Scientist: How does a nanobody grip a mostly helical surface where greasy side chains lie among charged and polar ones? That is the problem on ClpS, the ATP-dependent Clp protease adapter protein from Pseudomonadota.

The target sequence is: MHAPSQIRLTFNQDHPEPHEHEDEGAGLAVQESKPVLQPPPLYKVVLFNDDYTPMDFVVEVLEVFFNMDREKATKIMLTVHTQGKAVCGLFTRDVAETKAMQVNQYARESQHPLLCEIEKDS

The starting nanobody is: QVQLQESGGGLVQAGGSLRLSCTTSGFISGIKIVSWFRQAPGEEREFVGRIQIKSGSTRYADSVKGRFTISRDNAKNTFYLQMNSLKTEDTAVYYCAAGDPVLAKYYWGQGTQVTVSS

Colleague: All structures and binding changes here are computed predictions, with nothing measured at the bench. Numbering runs sequentially along each chain, without an antibody scheme. The starting design has no reliable placement on ClpS.

Scientist: What does K32->N do in the binder's CDR1?

Colleague: It ranks lower than the start, which remains the current lead. Neither has a dependable pose, so contacts cannot explain the difference.

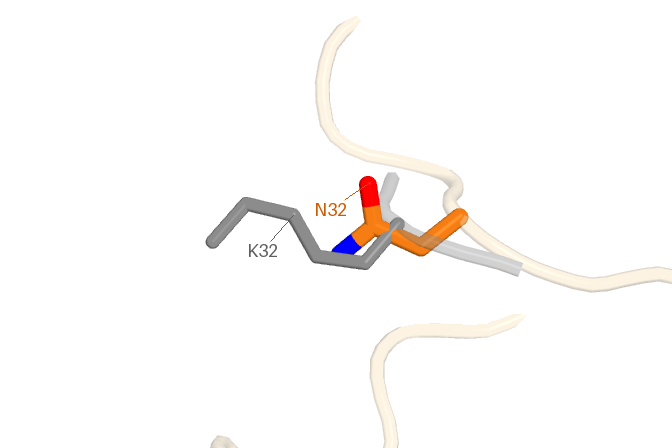
K32->N, with the old side chain gray and the new one orange; target residues, blue in close-ups, are too distant to be drawn. These views use one predicted model apiece and draw its polar contacts as dashes; only those that persist from model to model count as bonds in the text.

Scientist: And Y106->R, in the binder's CDR3?

Colleague: That mutant ranks higher and becomes the current lead. A defined pose emerges, with binder R106 forming a salt bridge to target E109. Tyrosine cannot supply that positive charge, which may help orient the nanobody.

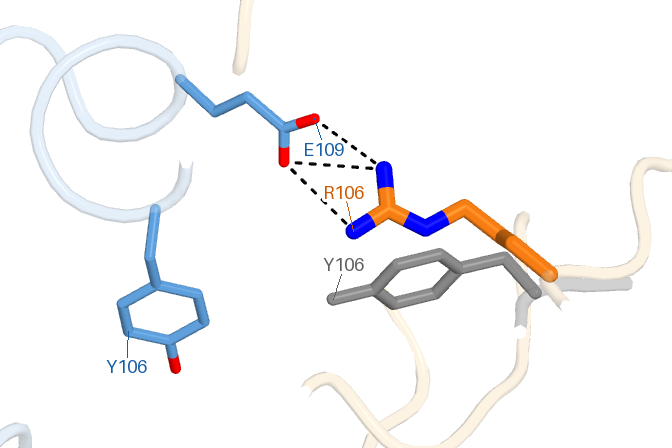
Binder Y106->R, shown with target Y106 and E109.

Scientist: With that arginine carried forward, what about V102->F in CDR3?

Colleague: It is predicted to bind more weakly. Binder V102 rests against target V64 and F65, and its backbone hydrogen-bonds to target Q102. With phenylalanine the pose becomes uncertain, perhaps because the ring is too large for that space.

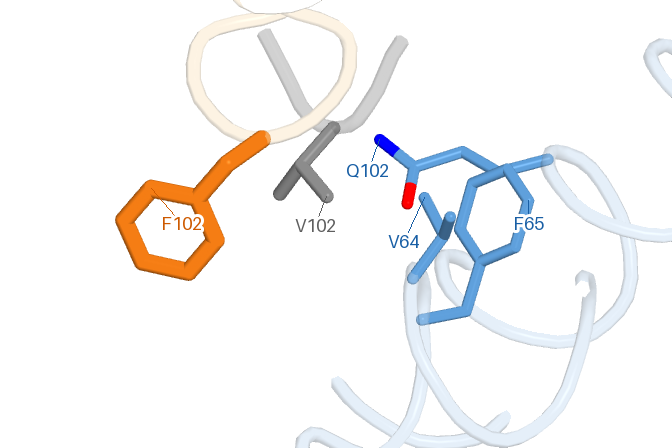
V102->F laid onto the earlier design's pose, with target V64, F65 and Q102.

Scientist: How does the neighbouring mutation, P101->V, fare?

Colleague: It scores below the current lead. The proline sits against target F65 and Y106, whereas the valine mutant cannot be placed reliably. Valine is also nonpolar, so I suspect that proline's shape or its restraint on the loop matters.

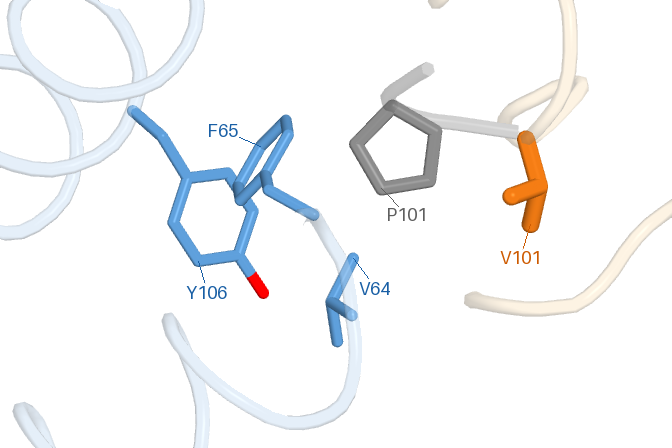
P101->V overlaid on the earlier design's pose, with target V64, F65 and Y106.

Scientist: What happens with I33->W in CDR1?

Colleague: The mutant ranks far lower. The isoleucine touches the ring of target Y106, and tryptophan leaves no convincing pose. Its much larger side chain may crowd the interface or distort the loop.

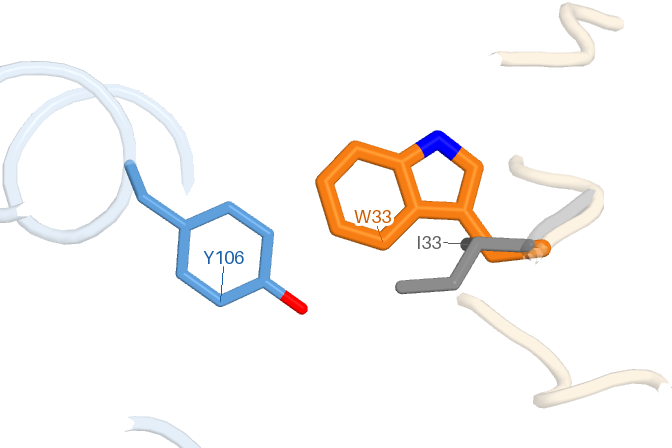
I33->W laid onto the earlier design's pose, beside target Y106.

Scientist: And I28->T, in the same loop?

Colleague: It ranks about level, so the current lead stays. Neither side chain makes a consistent contact with ClpS, which probably explains why the added polarity matters little.

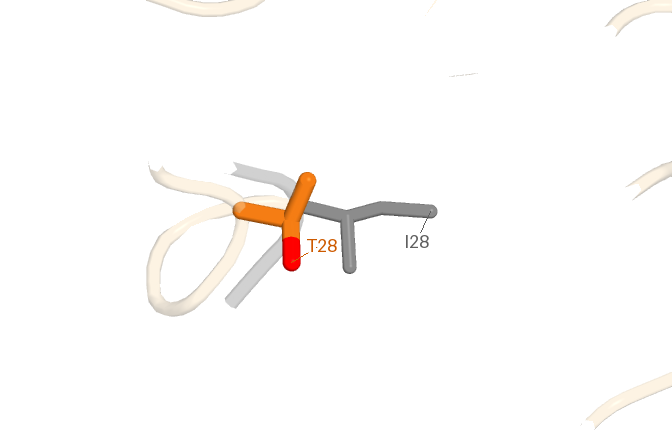
I28->T, with no target residue near enough to be drawn.

Scientist: In CDR2, what does R59->Y do?

Colleague: Predicted binding is weaker. Binder R59 forms salt bridges with target D56 and E60 and lies against target F57. Tyrosine could offer packing but no positive charge for that acidic pair, a plausible reason why its pose is unresolved.

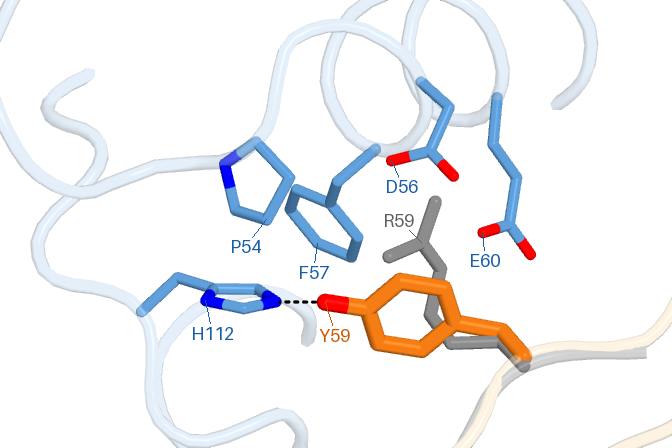
R59->Y, with target P54, D56, F57, E60 and H112.

Scientist: What about R50->V, also in CDR2?

Colleague: It scores about the same and is not carried forward. Binder R50 makes a salt bridge to target E60, hydrogen-bonds to target Y106 and S110, and leans on that tyrosine. Valine only grazes target E60 and Y106, and binder R59 loses its bridge to target D56. However, binder K32 gains a hydrogen bond to the backbone of target V64, while binder Q52 hydrogen-bonds to target E63 and packs against V64. Those gains may offset the losses.

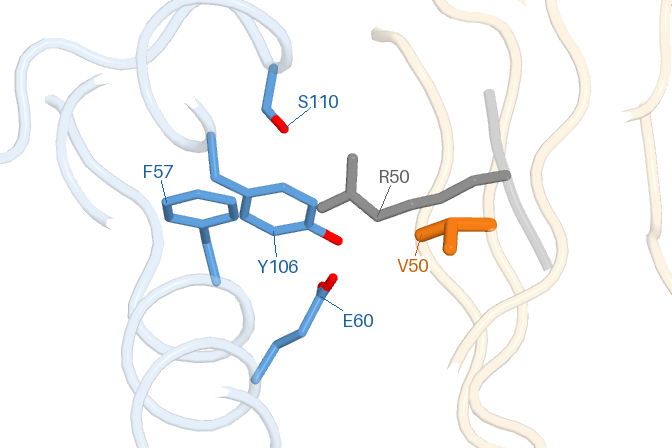
R50->V, with target F57, E60, Y106 and S110.

Scientist: How does Q52->Y in that loop compare?

Colleague: It ranks lower. In the current lead, the glutamine only brushes target E60 and V64, yet tyrosine makes the placement uncertain. Such light contacts do not explain the drop.

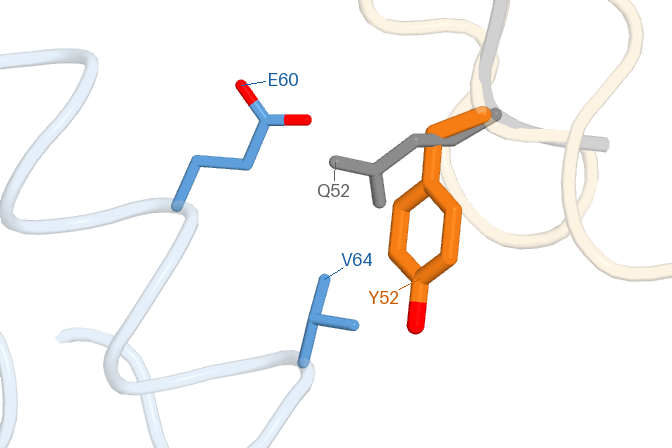
Q52->Y overlaid on the earlier design's pose, with target E60 and V64.

Scientist: Back in CDR3, what does V102->D do?

Colleague: It is predicted to bind more tightly and becomes the current lead. Aspartate gives up valine's contacts with target V64 and Q102, but still touches target F65 and adds a salt bridge to target K99. Elsewhere, binder K32 gains a hydrogen bond to the target V64 backbone, and binder Q52 one to target E63, while binder I33 leaves target Y106. Given the phenylalanine result, this position seems to prefer a compact side chain, especially one complementing the nearby lysine.

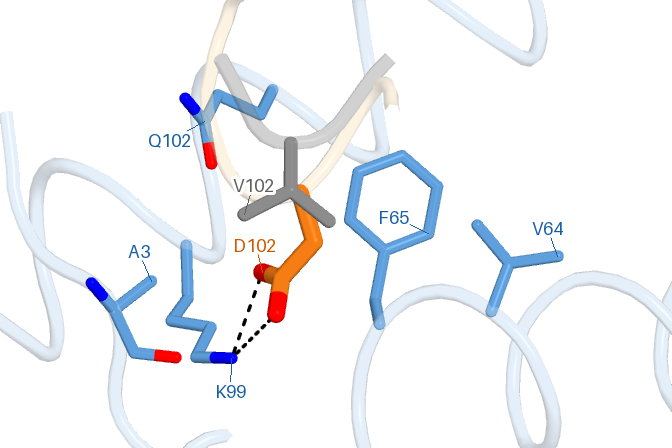
V102->D, with target A3, V64, F65, K99 and Q102.

Scientist: On that background, what about K32->S in CDR1?

Colleague: It scores far below the current lead. The lysine hydrogen-bonds to target N67 and the backbone of target V64, while the serine mutant has no trustworthy pose. Serine, like asparagine earlier, is shorter and uncharged, so reach, charge or both probably matter.

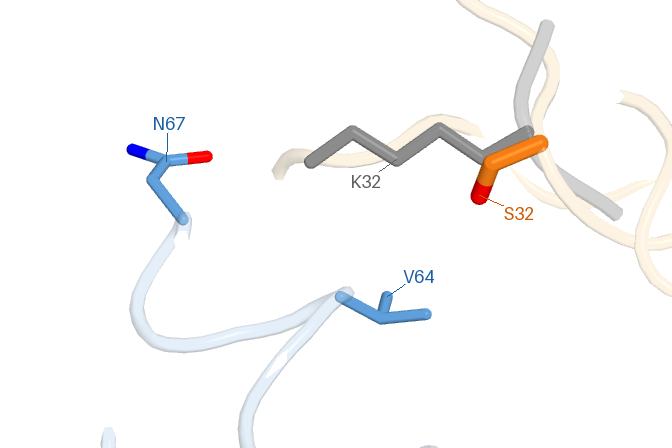
K32->S, with target V64 and N67.

Scientist: And G99->L in CDR3?

Colleague: This mutant ranks far higher and takes over as the current lead. Glycine makes no lasting target contact, whereas leucine nestles against target F65 and Y106, plausibly covering exposed aromatic surface. The binder also gains hydrogen bonds from its P101 backbone to target Q102 and from its D102 to target N67, and its A104 settles against target Q102. The gain comes despite lost contacts between binder F47 and target S110, binder R59 and target H112, and binder P101 and target Y106.

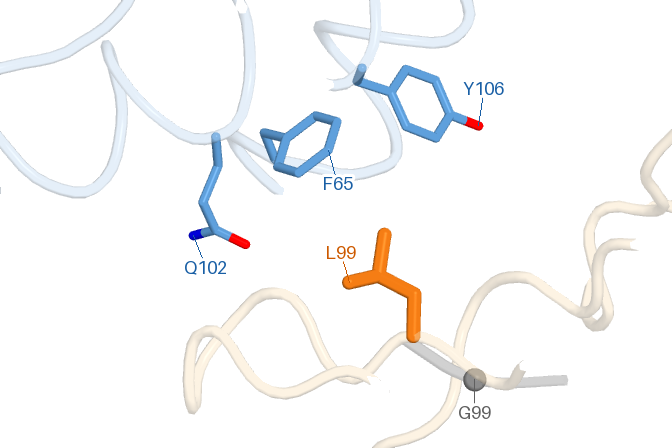
G99->L, with target F65, Q102 and Y106.

Scientist: What does L99->H do at that same position?

Colleague: It is predicted to bind far more weakly. Histidine still touches target F65 and adds a hydrogen bond to target Q102, but loses the packing against target Y106. Binder K32 also loses its bond to the target V64 backbone. A polar ring seems a poor substitute for a nonpolar side chain spanning both aromatics.

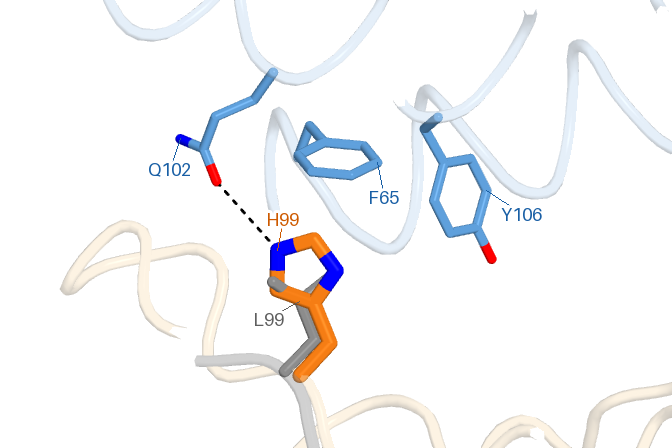
L99->H, with target F65, Q102 and Y106.

Scientist: How does K32->R fare in CDR1?

Colleague: It ranks about equal, and lysine stays. Arginine preserves the packing against target V64 and the hydrogen bond to its backbone. It rests against target N67 instead of hydrogen-bonding to it, and binder D102 loses its own bond to that residue. Either long, positive side chain appears to serve.

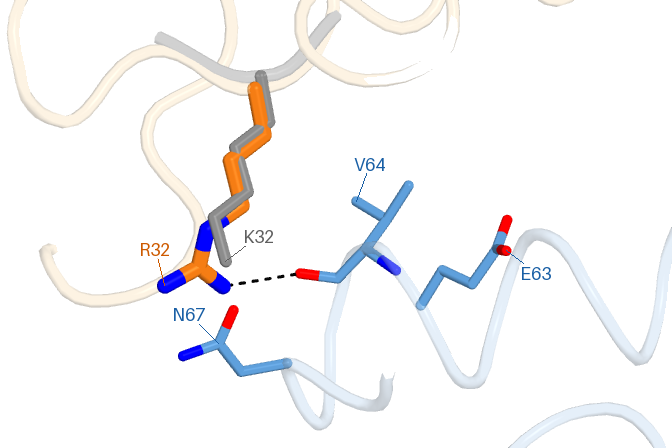
K32->R, with target E63, V64 and N67.

Scientist: What about R59->L in CDR2?

Colleague: That mutant scores far below the current lead. The salt bridges to target D56 and E60 disappear, along with the packing against target F57, and leucine merely skims target S110 and H112. Together with the tyrosine result, this suggests that uncharged bulk cannot replace arginine at this acidic patch.

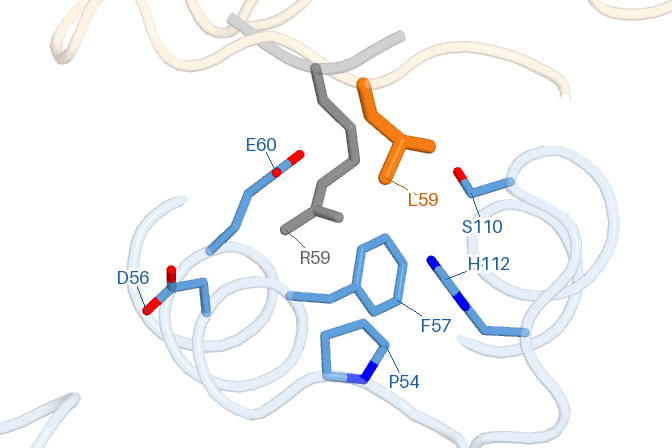
R59->L, with target P54, D56, F57, E60, S110 and H112.

Scientist: And R106->K in CDR3?

Colleague: Predicted binding is essentially unchanged, so arginine is retained. Both residues form the salt bridge to target E109, suggesting that positive charge matters more here than the exact group carrying it.

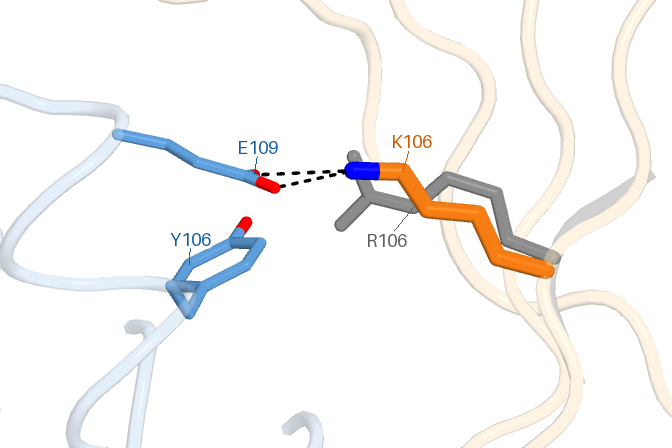
Binder R106->K, with target Y106 and E109.

Scientist: What does A104->L do in the same loop?

Colleague: It ranks far lower. Alanine touches target Q102, while leucine spreads over target T98, K99 and Q102 and makes a backbone hydrogen bond to Q102. Yet binder P101 loses its backbone bond to that glutamine, and binder R59 comes away from target F57. The larger side chain may gain local contact by shifting the nanobody out of a better overall fit.

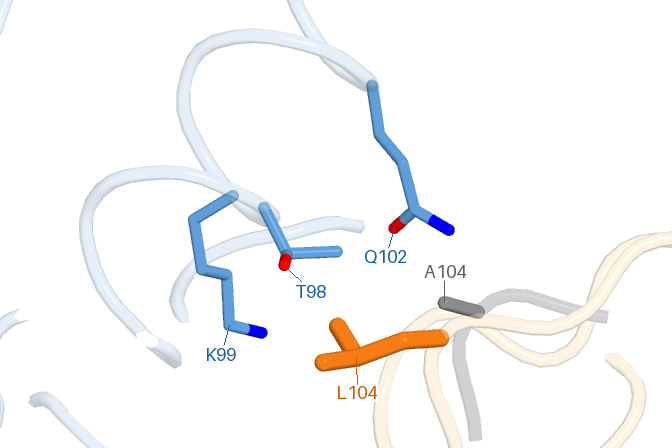
A104->L, with target T98, K99 and Q102.

Scientist: How about I33->Y in CDR1?

Colleague: The mutant is predicted to bind far more weakly. In the current lead, the isoleucine lies against target V64, and with tyrosine no reliable pose emerges. As with tryptophan, a large aromatic probably does not fit.

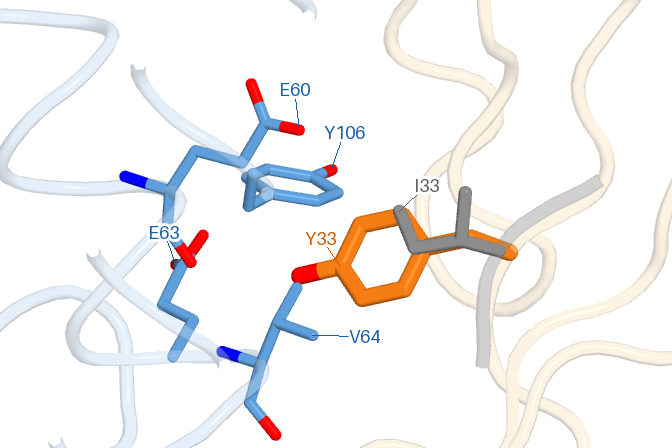
I33->Y laid onto the earlier design's pose, with target E60, E63, V64 and Y106.

Scientist: Which design ranks highest overall?

Colleague: The one carrying Y106->R, V102->D and G99->L. It scores far above the start and has a confidently predicted interface.

Its sequence is: QVQLQESGGGLVQAGGSLRLSCTTSGFISGIKIVSWFRQAPGEEREFVGRIQIKSGSTRYADSVKGRFTISRDNAKNTFYLQMNSLKTEDTAVYYCAALDPDLAKRYWGQGTQVTVSS

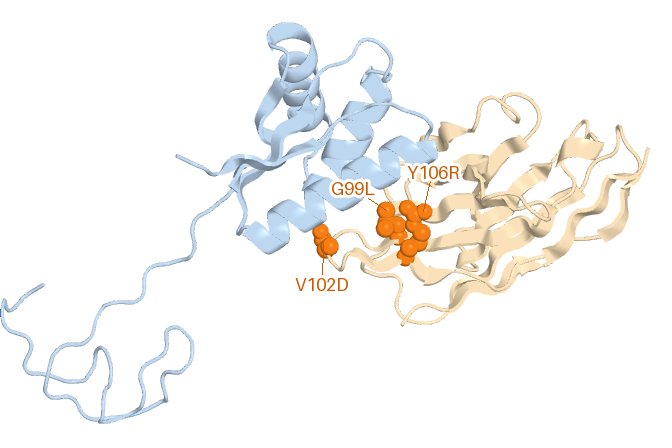
The whole final complex, with the target pale blue, the binder pale orange and side chains that differ from the start as orange spheres.

Scientist: So what does this target want from a binder?

Colleague: The predictions favor snug nonpolar packing supported by matched charges. Binder L99 covers target F65 and Y106, binder P101 lies against target V64 and F65, and binder I33 also meets V64. For the charges, they favor arginine at binder position 59 facing target D56 and E60, arginine or lysine at binder 106 facing target E109, and aspartate at binder 102 facing target K99. Lysine or arginine at binder 32 reaches the backbone of target V64.

Binder R50, Q52 and the framework residue F37 add further contacts, although R50 tolerates valine in an earlier lead. The predictions disfavor the aromatics tried at binder positions 33, 52 and 102, leucine in place of the small A104, histidine at 99, valine for P101, and the uncharged replacements at 32 and 59. An added contact seems to help only when the rest of the interface can accommodate it.